A lysine on a helix near the C-terminus of uL23, a protein of the large ribosomal subunit, offers an antibody both a charged tip for hydrogen bonds and a long hydrocarbon stem to lean on.

Target sequence: MFRRQKEKTGLEALYLGNSKWKSAPRRNKLDHYAIIKFPLTTESAMKKIEDNNTLVFIVDVQANKHQITQAVKKLYDMDVAKVNTLIRPDEEKQAYVQLAPDYDALDVANKIGII

Starting antibody Fv: VH: QVQLPESGPRLVKPSETLSLTCSVSGELVDIGNTLYTWIRQHPGKGLEWIGNIGALDFTNYSPSLKTRLTISIDTSKNQFYLRLNSATAADTAVYYCARIKNKFGRGSSSNRKEIVWGQGTTVTVSS VL: DIVMTQSPLSLPVTPGEPASISCRSSQSLRLRRGNNYLDWYLQKPGQSPQLLIYLASNRSSGVPDRFSGSGSGTYFTLKISRVEAEDVGVYYCMQSLRRPYTFGQGTKVEIK

Predicted starting complex, target first:
């Protein structure tokens, strides 16, 4: 088996099998998907799409704005102008992802299936 | 060349679950800007959108079917699925899977839509 | 739900002549940036549907330029400038603005 195949399965690290260990990195395991949990489609979230060119997501509470920006770019292949976050009463992190001016958030929301 | 063959039982008894598989070949299932969609066509009638699944396993269902409907995806098998519980004769139709890719261009109006349809599979619900 | 109404439902045509199909929606399909979320599909006999026009006026890849779409808001038209025998089938409009996405009843185009 080529060594290249192991690298293709992710960020291969050490193997620790009791002196023969293996790293099974959680290849992206979803590093980007783990950051972005799901979009919000509440009435208030829909107003952000319409009025502020902004998509609203629930994200990993540990994620910073840069990580959220990169995750959205990779997940949806689009440019982000700005991210704001808040912590909800239920301790989830909510992200307001404003799209770059040359994107229309309504159009994007329709095309990715959240409206 | 991308193809989306549908498979599953062609005859379903009333009250049983209608289960279909769409196998994606010629490309990997992509959960980004792609919608994996089910559409059906009743005998002698027009097309009806059933639902889709997109990024983050986000699903959208036709309200008339929502209570009986599950759409899911398995990226490791490169497949997505339709389950429709409690089938009735009214569910007799040709079922199509489709995948829709939307591409965003630079500039506010530059968009392209690409869609690939399966060949369709006829499902009959009768006693 | 947005209701889509096509006219006519049956359209016998002579090859070489133009054809026109209209589609009316119960609500505007236009977003604030001008896009109209209206698609046209053709289902040829025995085949799966194929996309002809998206966003009211954009031809899908590989679609001949004799097909054109126009319209805005609640009224849309598909035109075939010179019908060919291969154009027979059922034409559907579909709105893709709001769930559930809905189709018109279809217009059967056939050679008379």
């Amino acid at each position: 088996m080529f060594r290249r195949q192991k690298e293709k399965t992710g960020l291969e690290a050490l193997y620790l099998g009791n002196s023969k260990w293996k790293s099974a990195p959680r290849r992206n395991k979803l590093d980007h998907y783990a950051i972005i949990k799901f979009p919000l489609t509440t009435e208030s979230a829909m107003k952000k799409i319409e009025d502020n060119n902004t998509l609203v997501f629930i994200v990993d509470v540990q994620a910073n704005k840069h990580q959220i920006t990169q995750a959205v770019k990779k997940l949806y292949d689009m440019d982000v102008a700005k991210v704001n976050t808040l912590i909800r009463p239920d301790e989830e992190k909510q992200a307001y992802v404003q799209l770059a001016p040359d994107y229309d958030a309504l159009d994007v929301a329709n095309k990715i299936g959240i409206i | 060349q991308v193809q989306l063959p549908e498979s599953g039982p062609r005859l379903v008894k009333p009250s049983e679950t209608l289960s279909l598989t769409c196998s994606v070949s010629g490309e990997l299932v992509d959960i980004g800007n792609t919608l994996y969609t089910w559409i059906r066509q009743h005998p002698g009638k027009g097309l009806e959108w059933i639902g889709n699944i997109g990024a983050l396993d986000f699903t959208n269902y036709s309200p008339s079917l929502k209570t009986r409907l599950t759409i899911s995806i398995d990226t490791s098998k490169n497949q997505f699925y339709l389950r429709l519980n409690s089938a009735t004769a009214a569910d007799t139709a040709v079922y199509y899977c489709a995948r829709i890719k939307n591409k965003f261009g630079r500039g506010s109006s530059s968009n392209r839509k690409e869609i690939v349809w399966g060949q369709g599979t006829t499902v009959t619900v009768s006693s | 739900d947005i209701v889509m109404t096509q006219s006519p439902l049956s359209l016998p045509v002579t090859p070489g002549e133009p054809a026109s199909i209209s589609c009316r929606s119960s609500q505007s399909l236009r977003l604030r940036r001008g896009n109209n979320y209206l698609d046209w599909y053709l289902q040829k006999p025995g085949q799966s549907p194929q996309l002809l026009i998206y966003l009211a006026s954009n031809r899908s890849s590989g679609v001949p330029d004799r097909f054109s779409g126009s319209g805005s808001g609640t009224y849309f038209t598909l035109k075939i400038s010179r019908v060919e025998a291969e154009d027979v089938g059922v034409y559907y409009c579909m709105q893709s603005l709001r769930r559930p996405y809905t189709f018109g009843q279809g217009t059967k185009v056939e050679i008379k």

That lysine is target Lys111; numbering runs sequentially along each chain, following no antibody scheme. Every structure and outcome here is computed, not measured. Each mutant builds on the baseline, the best design so far, and its mutations are kept only if it comes out ahead.

## Light-chain 33

Light-chain Arg33 forms a salt bridge with target Asp104, so what does Arg33Tyr do? The mutant comes out behind in the prediction. It cannot be placed reliably, so its contacts are unknown. Lost charge or added ring bulk could be responsible.

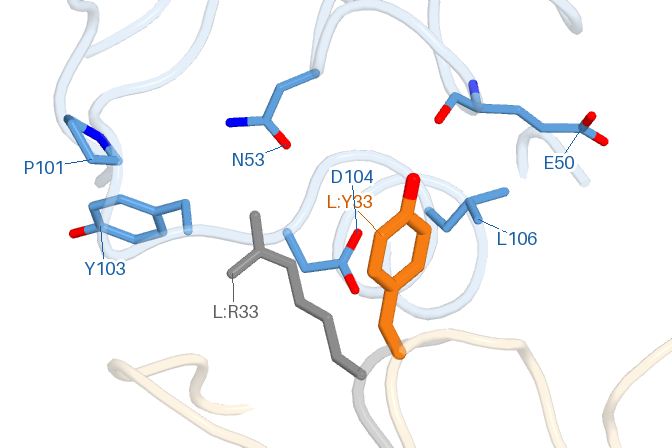
Light-chain Arg33Tyr near target Asp104, with the old side chain gray, the new one orange and target residues blue. Throughout, dashed lines are the polar contacts of just the one model drawn; the description keeps to bonds found in a majority of the models.

## Asparagines and lysines

Heavy-chain Asn33 and Asn102 hydrogen-bond to the target backbone at Tyr76 and Lys111, heavy-chain Gly107 grazes target Asp102, and light-chain Arg99 bonds to target Ile114 and Ile115. What follows from heavy-chain Asn33Lys + Asn102Val + Gly107Lys with light-chain Arg99Lys?

The prediction is essentially unchanged. Packing on target Asp77, Lys111 and Ile115 replaces those hydrogen bonds and perhaps compensates for them.

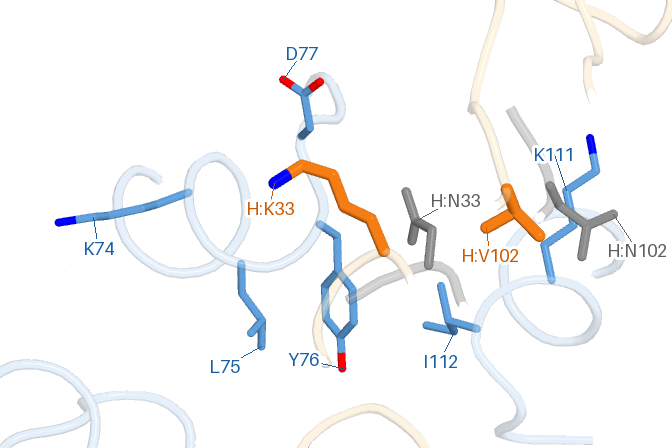
Heavy-chain Asn33Lys + Asn102Val beside target Tyr76, Asp77 and Lys111.

## A ring by the strand

With heavy-chain Leu56 against target Phe38 and Leu75, how does heavy-chain Leu56Phe fare alongside light-chain Arg99Lys? It draws level with the baseline. The ring covers target Lys37 to Pro39 and reaches Leu11 and Leu14, while the lysine only brushes target Ile115. Gains and losses may cancel.

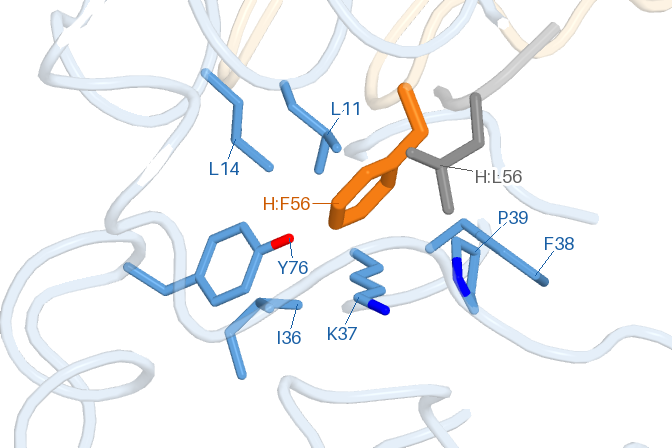
Heavy-chain Leu56Phe beside target Lys37, Phe38 and Pro39.

## Light-chain 37

Light-chain Tyr37 rests on target Asp107 and Asn110, hydrogen-bonding to the aspartate. What happens with Tyr37Asn?

The modelled interaction gets stronger, and this becomes the baseline. The antibody shifts, and the asparagine hydrogen-bonds to target Lys111. A compact amide seems to suit this charged helix better than a bulky ring.

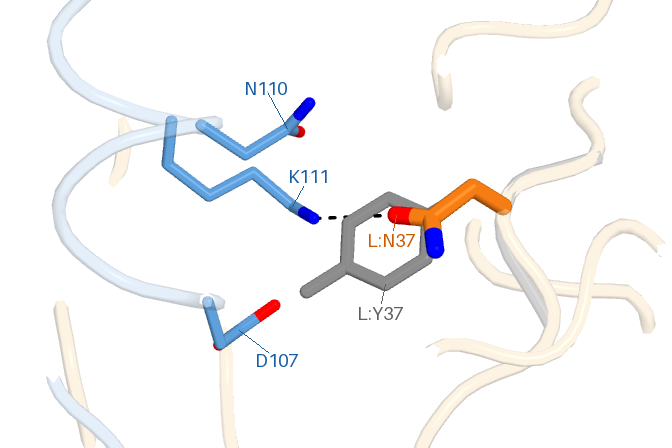
Light-chain Tyr37Asn facing target Asp107, Asn110 and Lys111.

## Heavy-chain 33 and 105

Heavy-chain Asn33 now skims target Leu75 and Tyr76, and heavy-chain Gly105 skims target Tyr103. Where does Asn33Thr + Gly105Arg land?

It is disfavored by the calculation. Threonine settles against target Tyr76, but arginine adds little, and contacts with target Phe38, Glu50 and Leu106 break elsewhere. The rearrangement may cost more than it gains.

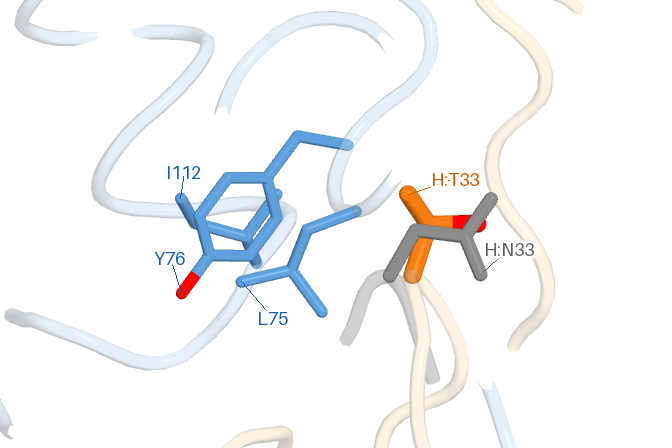
Heavy-chain Asn33Thr near target Leu75 and Tyr76.

## Exchanging side-chain bulk

Heavy-chain Phe104 nestles among target Tyr103, Val108, Lys111 and Ile112, whereas heavy-chain Ser108 and light-chain Leu55 hardly reach the target. What about heavy-chain Phe104Gly + Ser108Gln with light-chain Leu55Tyr?

The modelled interaction gets weaker. None of the new residues makes substantial contact, and light-chain Asn37 loses its hydrogen bond. Uncovering the hydrophobic patch is a likely cause, though the mutations are not separated.

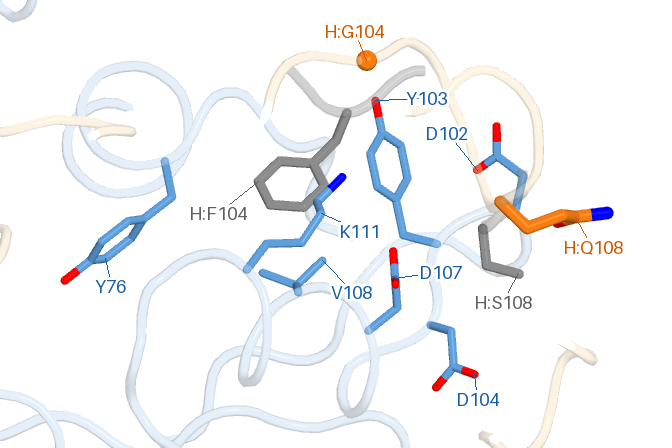
Heavy-chain Phe104Gly + Ser108Gln near target Asp102, Tyr103 and Val108.

## A light-chain proline

Light-chain Arg32 pairs with target Asp104, bonds to the backbone of Glu50 and touches Leu106; heavy-chain Leu35 lies loosely by target Ile112. How does heavy-chain Leu35Val with light-chain Arg32Pro compare?

The prediction puts it behind. Valine meets target Ile112, and proline meets target Glu50 and Leu106, but the arginine's polar bonds vanish, as do light-chain bonds to target Asn110 and Lys111. The packing apparently falls short of replacing them.

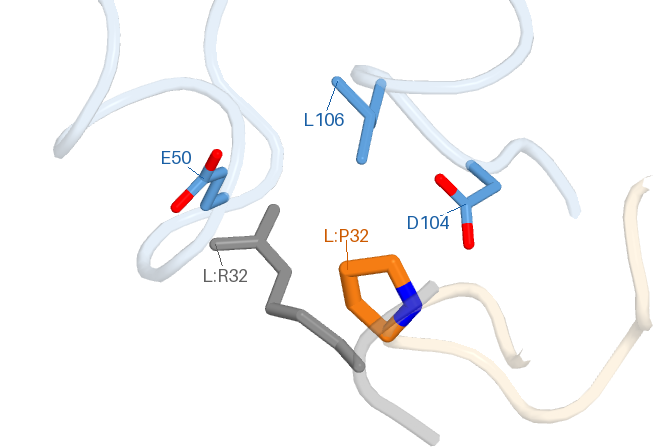
Light-chain Arg32Pro among target Glu50, Asp104 and Leu106.

## A hydroxyl group

Light-chain Tyr101 makes only glancing contact with target Asn110. Does Tyr101Phe matter? The calculation sees little difference. Phenylalanine sits just as loosely, suggesting that the hydroxyl contributes little in this baseline.

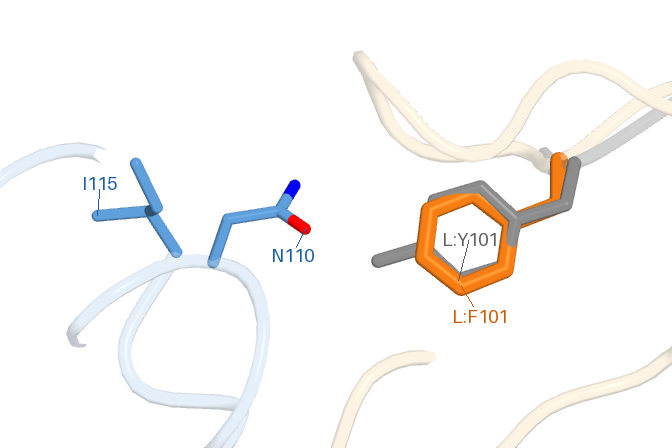
Light-chain Tyr101Phe near target Asn110 and Ile115.

## Large hydrophobic side chains

Heavy-chain Asp57 has no lasting partner, heavy-chain Gly105 grazes target Tyr103, and light-chain Arg32 holds its salt bridge. What comes of heavy-chain Asp57Trp + Gly105Met with light-chain Arg32Phe?

The calculation disfavors it. Tryptophan and methionine find little to touch. Phenylalanine contacts target Asp104 and bonds to it through its own backbone, but cannot pair charges. As with proline, losing the salt bridge and the light-chain Asn37 bond may matter.

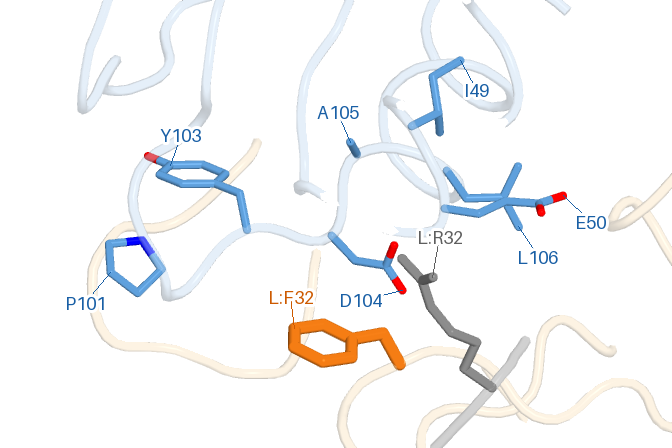
Light-chain Arg32Phe near target Glu50 and Asp104.

## Heavy-chain 107

Heavy-chain Gly107 shares a backbone hydrogen bond with target Asp102. What does Gly107Tyr change? The modelled interaction weakens. The bond disappears and tyrosine finds no stable partner, so the loop may have trouble accommodating a ring here.

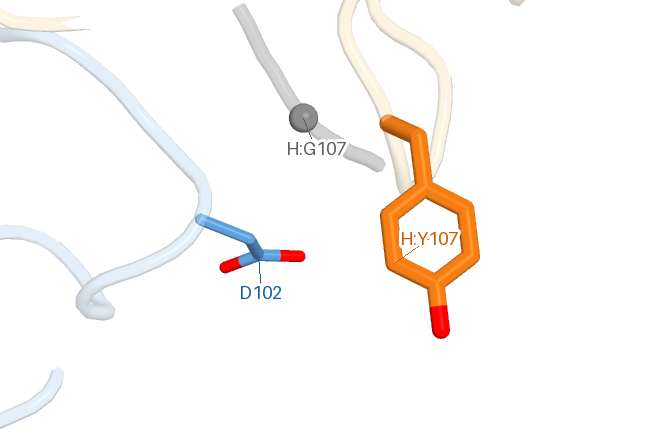
Heavy-chain Gly107Tyr near target Asp102.

## Around the target's tail

Heavy-chain Phe58 touches target Pro39, Thr41, Gly113 and Ile114, while light-chain Arg99 now bonds to the target backbone at Gly113 and Ile115. How does heavy-chain Phe58Leu do with light-chain Arg99Lys?

It comes out ahead in the prediction, and both mutations stay. Leucine retains target Pro39 and Ile114, and lysine retains the bond to target Ile115. Since earlier mutants carrying this lysine merely draw level, the smaller leucine may be what helps, though it is not tested alone.

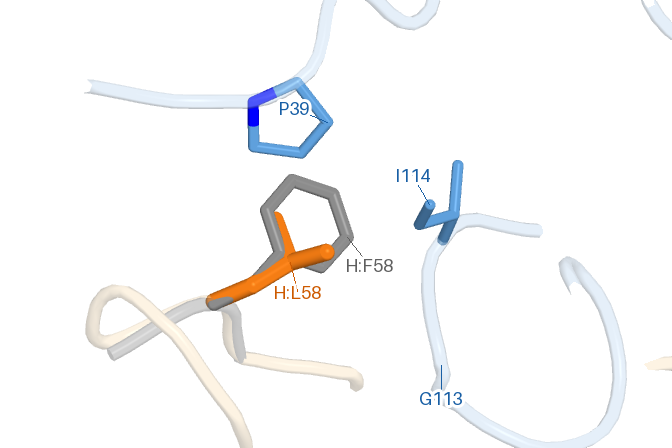
Heavy-chain Phe58Leu beside target Pro39, Gly113 and Ile114.

## Replacing glycines

In the heavy chain, Gly32 brushes target Leu75 and Tyr76, Gly54 has no steady partner, and Leu56 touches target Phe38. Light-chain Arg33 still pairs with target Asp104. What should we expect from heavy-chain Gly32Pro + Gly54Ile + Leu56Phe with light-chain Arg33Thr?

The calculation favors this set, making it the baseline. Proline rests on target Leu75, isoleucine on Gly113, and phenylalanine along Lys37 to Pro39. Heavy-chain Asn33 gains a bond to the backbone of target Leu75. Together these plausibly outweigh the salt bridge that threonine gives up.

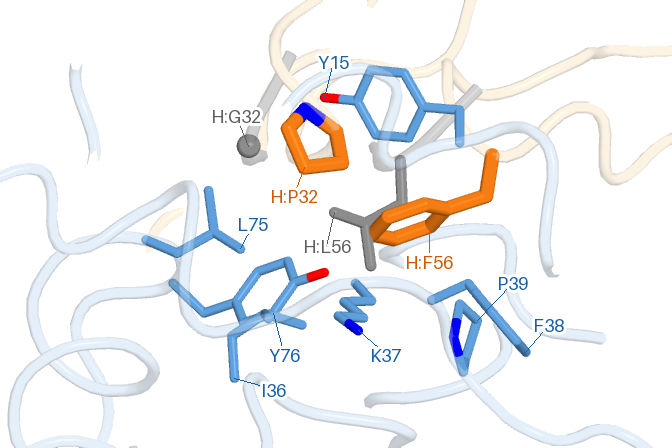
Heavy-chain Leu56Phe + Gly32Pro near target Lys37, Phe38, Pro39 and Leu75.

## Heavy-chain 36, 58 and 108

Heavy-chain Tyr36 has no regular target contact, Leu58 now touches target Pro39 and Thr41, and heavy-chain Ser108 skims target Asp102. Which way does Tyr36Trp + Leu58Ile + Ser108Gly go?

The modelled interaction strengthens, and all three are carried forward. Isoleucine keeps target Pro39, tryptophan stays off the target, and glycine scarcely reaches it. Heavy-chain Asn111 gains a hydrogen bond to target Lys111, but the mutated residues' own contacts do not explain the result.

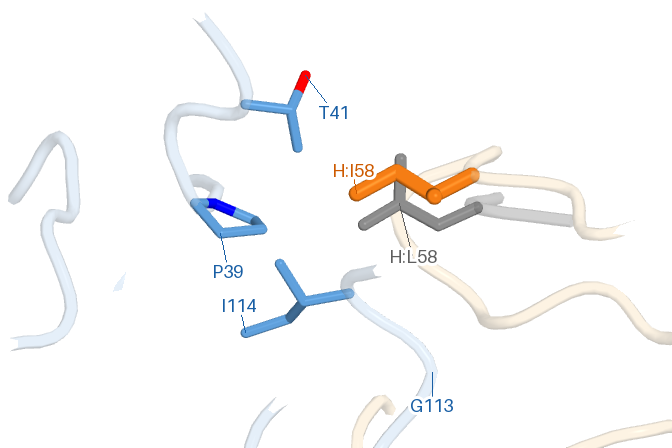
Heavy-chain Leu58Ile near target Pro39 and Thr41.

## Branched side chains

Heavy-chain Phe104 now also lies against target Tyr76 and Met78, with backbone bonds to Tyr76 and Asp77. Heavy-chain Asn33 bonds to target Leu75, and heavy-chain Asp30 is unengaged. What does Asp30Glu + Asn33Val + Phe104Ile bring?

It falls far behind in the prediction. Glutamate barely reaches the target; valine and isoleucine keep much of the packing but lose those hydrogen bonds. Hydrophobicity alone appears insufficient here.

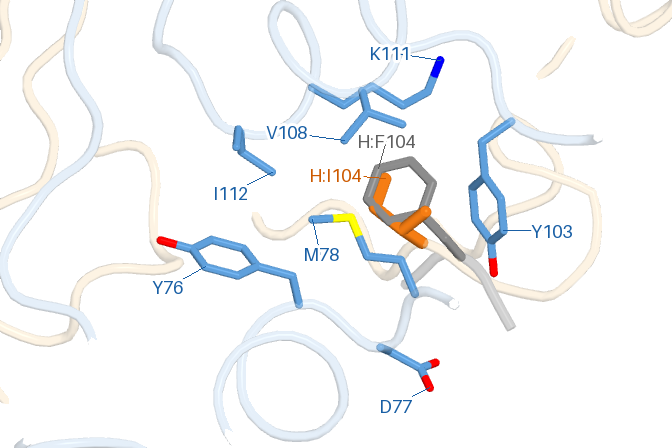
Heavy-chain Phe104Ile among target Tyr76, Met78, Tyr103 and Val108.

## Heavy-chain 31, 54 and 104

Heavy-chain Ile31 grazes target Tyr33, heavy-chain Ile54 covers target Gly113, and heavy-chain Phe104 fills its pocket. What about Ile31Leu + Ile54Lys + Phe104Tyr?

The modelled interaction gets much weaker. Leucine and lysine keep the old contacts, but tyrosine loses the backbone bonds and the packing against target Tyr76, Lys111 and Ile112. Its hydroxyl may fit poorly, although the new lysine's charge could also contribute.

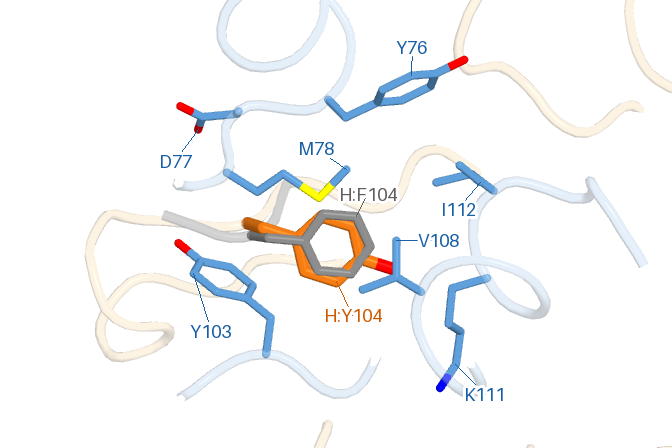
Heavy-chain Phe104Tyr among target Tyr76, Met78, Lys111 and Ile112.

## What the target wants

The best design, far ahead of the start in the prediction, carries heavy-chain Gly32Pro + Tyr36Trp + Gly54Ile + Leu56Phe + Phe58Ile + Ser108Gly and light-chain Arg33Thr + Tyr37Asn + Arg99Lys. Its interface is modelled with confidence.

Final sequence: VH: QVQLPESGPRLVKPSETLSLTCSVSGELVDIPNTLWTWIRQHPGKGLEWIGNIIAFDITNYSPSLKTRLTISIDTSKNQFYLRLNSATAADTAVYYCARIKNKFGRGGSSNRKEIVWGQGTTVTVSS VL: DIVMTQSPLSLPVTPGEPASISCRSSQSLRLRTGNNNLDWYLQKPGQSPQLLIYLASNRSSGVPDRFSGSGSGTYFTLKISRVEAEDVGVYYCMQSLRKPYTFGQGTKVEIK

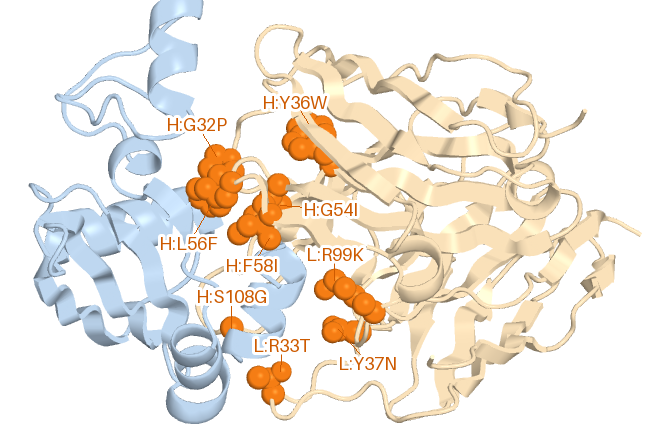
The final complex, with the target pale blue, the antibody pale orange and side chains that differ from the start as orange spheres.

The predictions favor phenylalanine at heavy-chain 104, enclosed by target Tyr76, Met78, Tyr103, Val108, Lys111 and Ile112. They also favor nonpolar cover nearby: heavy-chain Phe56 and Ile58 along the target strand ending at Pro39, heavy-chain Pro32 on target Leu75, and heavy-chain Ile54 on target Gly113. All of these preferences rest on combined mutations.

Polar contacts complete the interface. The clearest preference is for a small amide at light-chain 37, facing target Asp107 and Lys111. Heavy-chain Asn33, Asn60 and Asn102 and light-chain Lys99 hydrogen-bond to the target backbone.

The calculations disfavor tyrosine at light-chain 33 or heavy-chain 107, along with every tested combination that replaces heavy-chain Phe104, heavy-chain Gly105 or light-chain Arg32.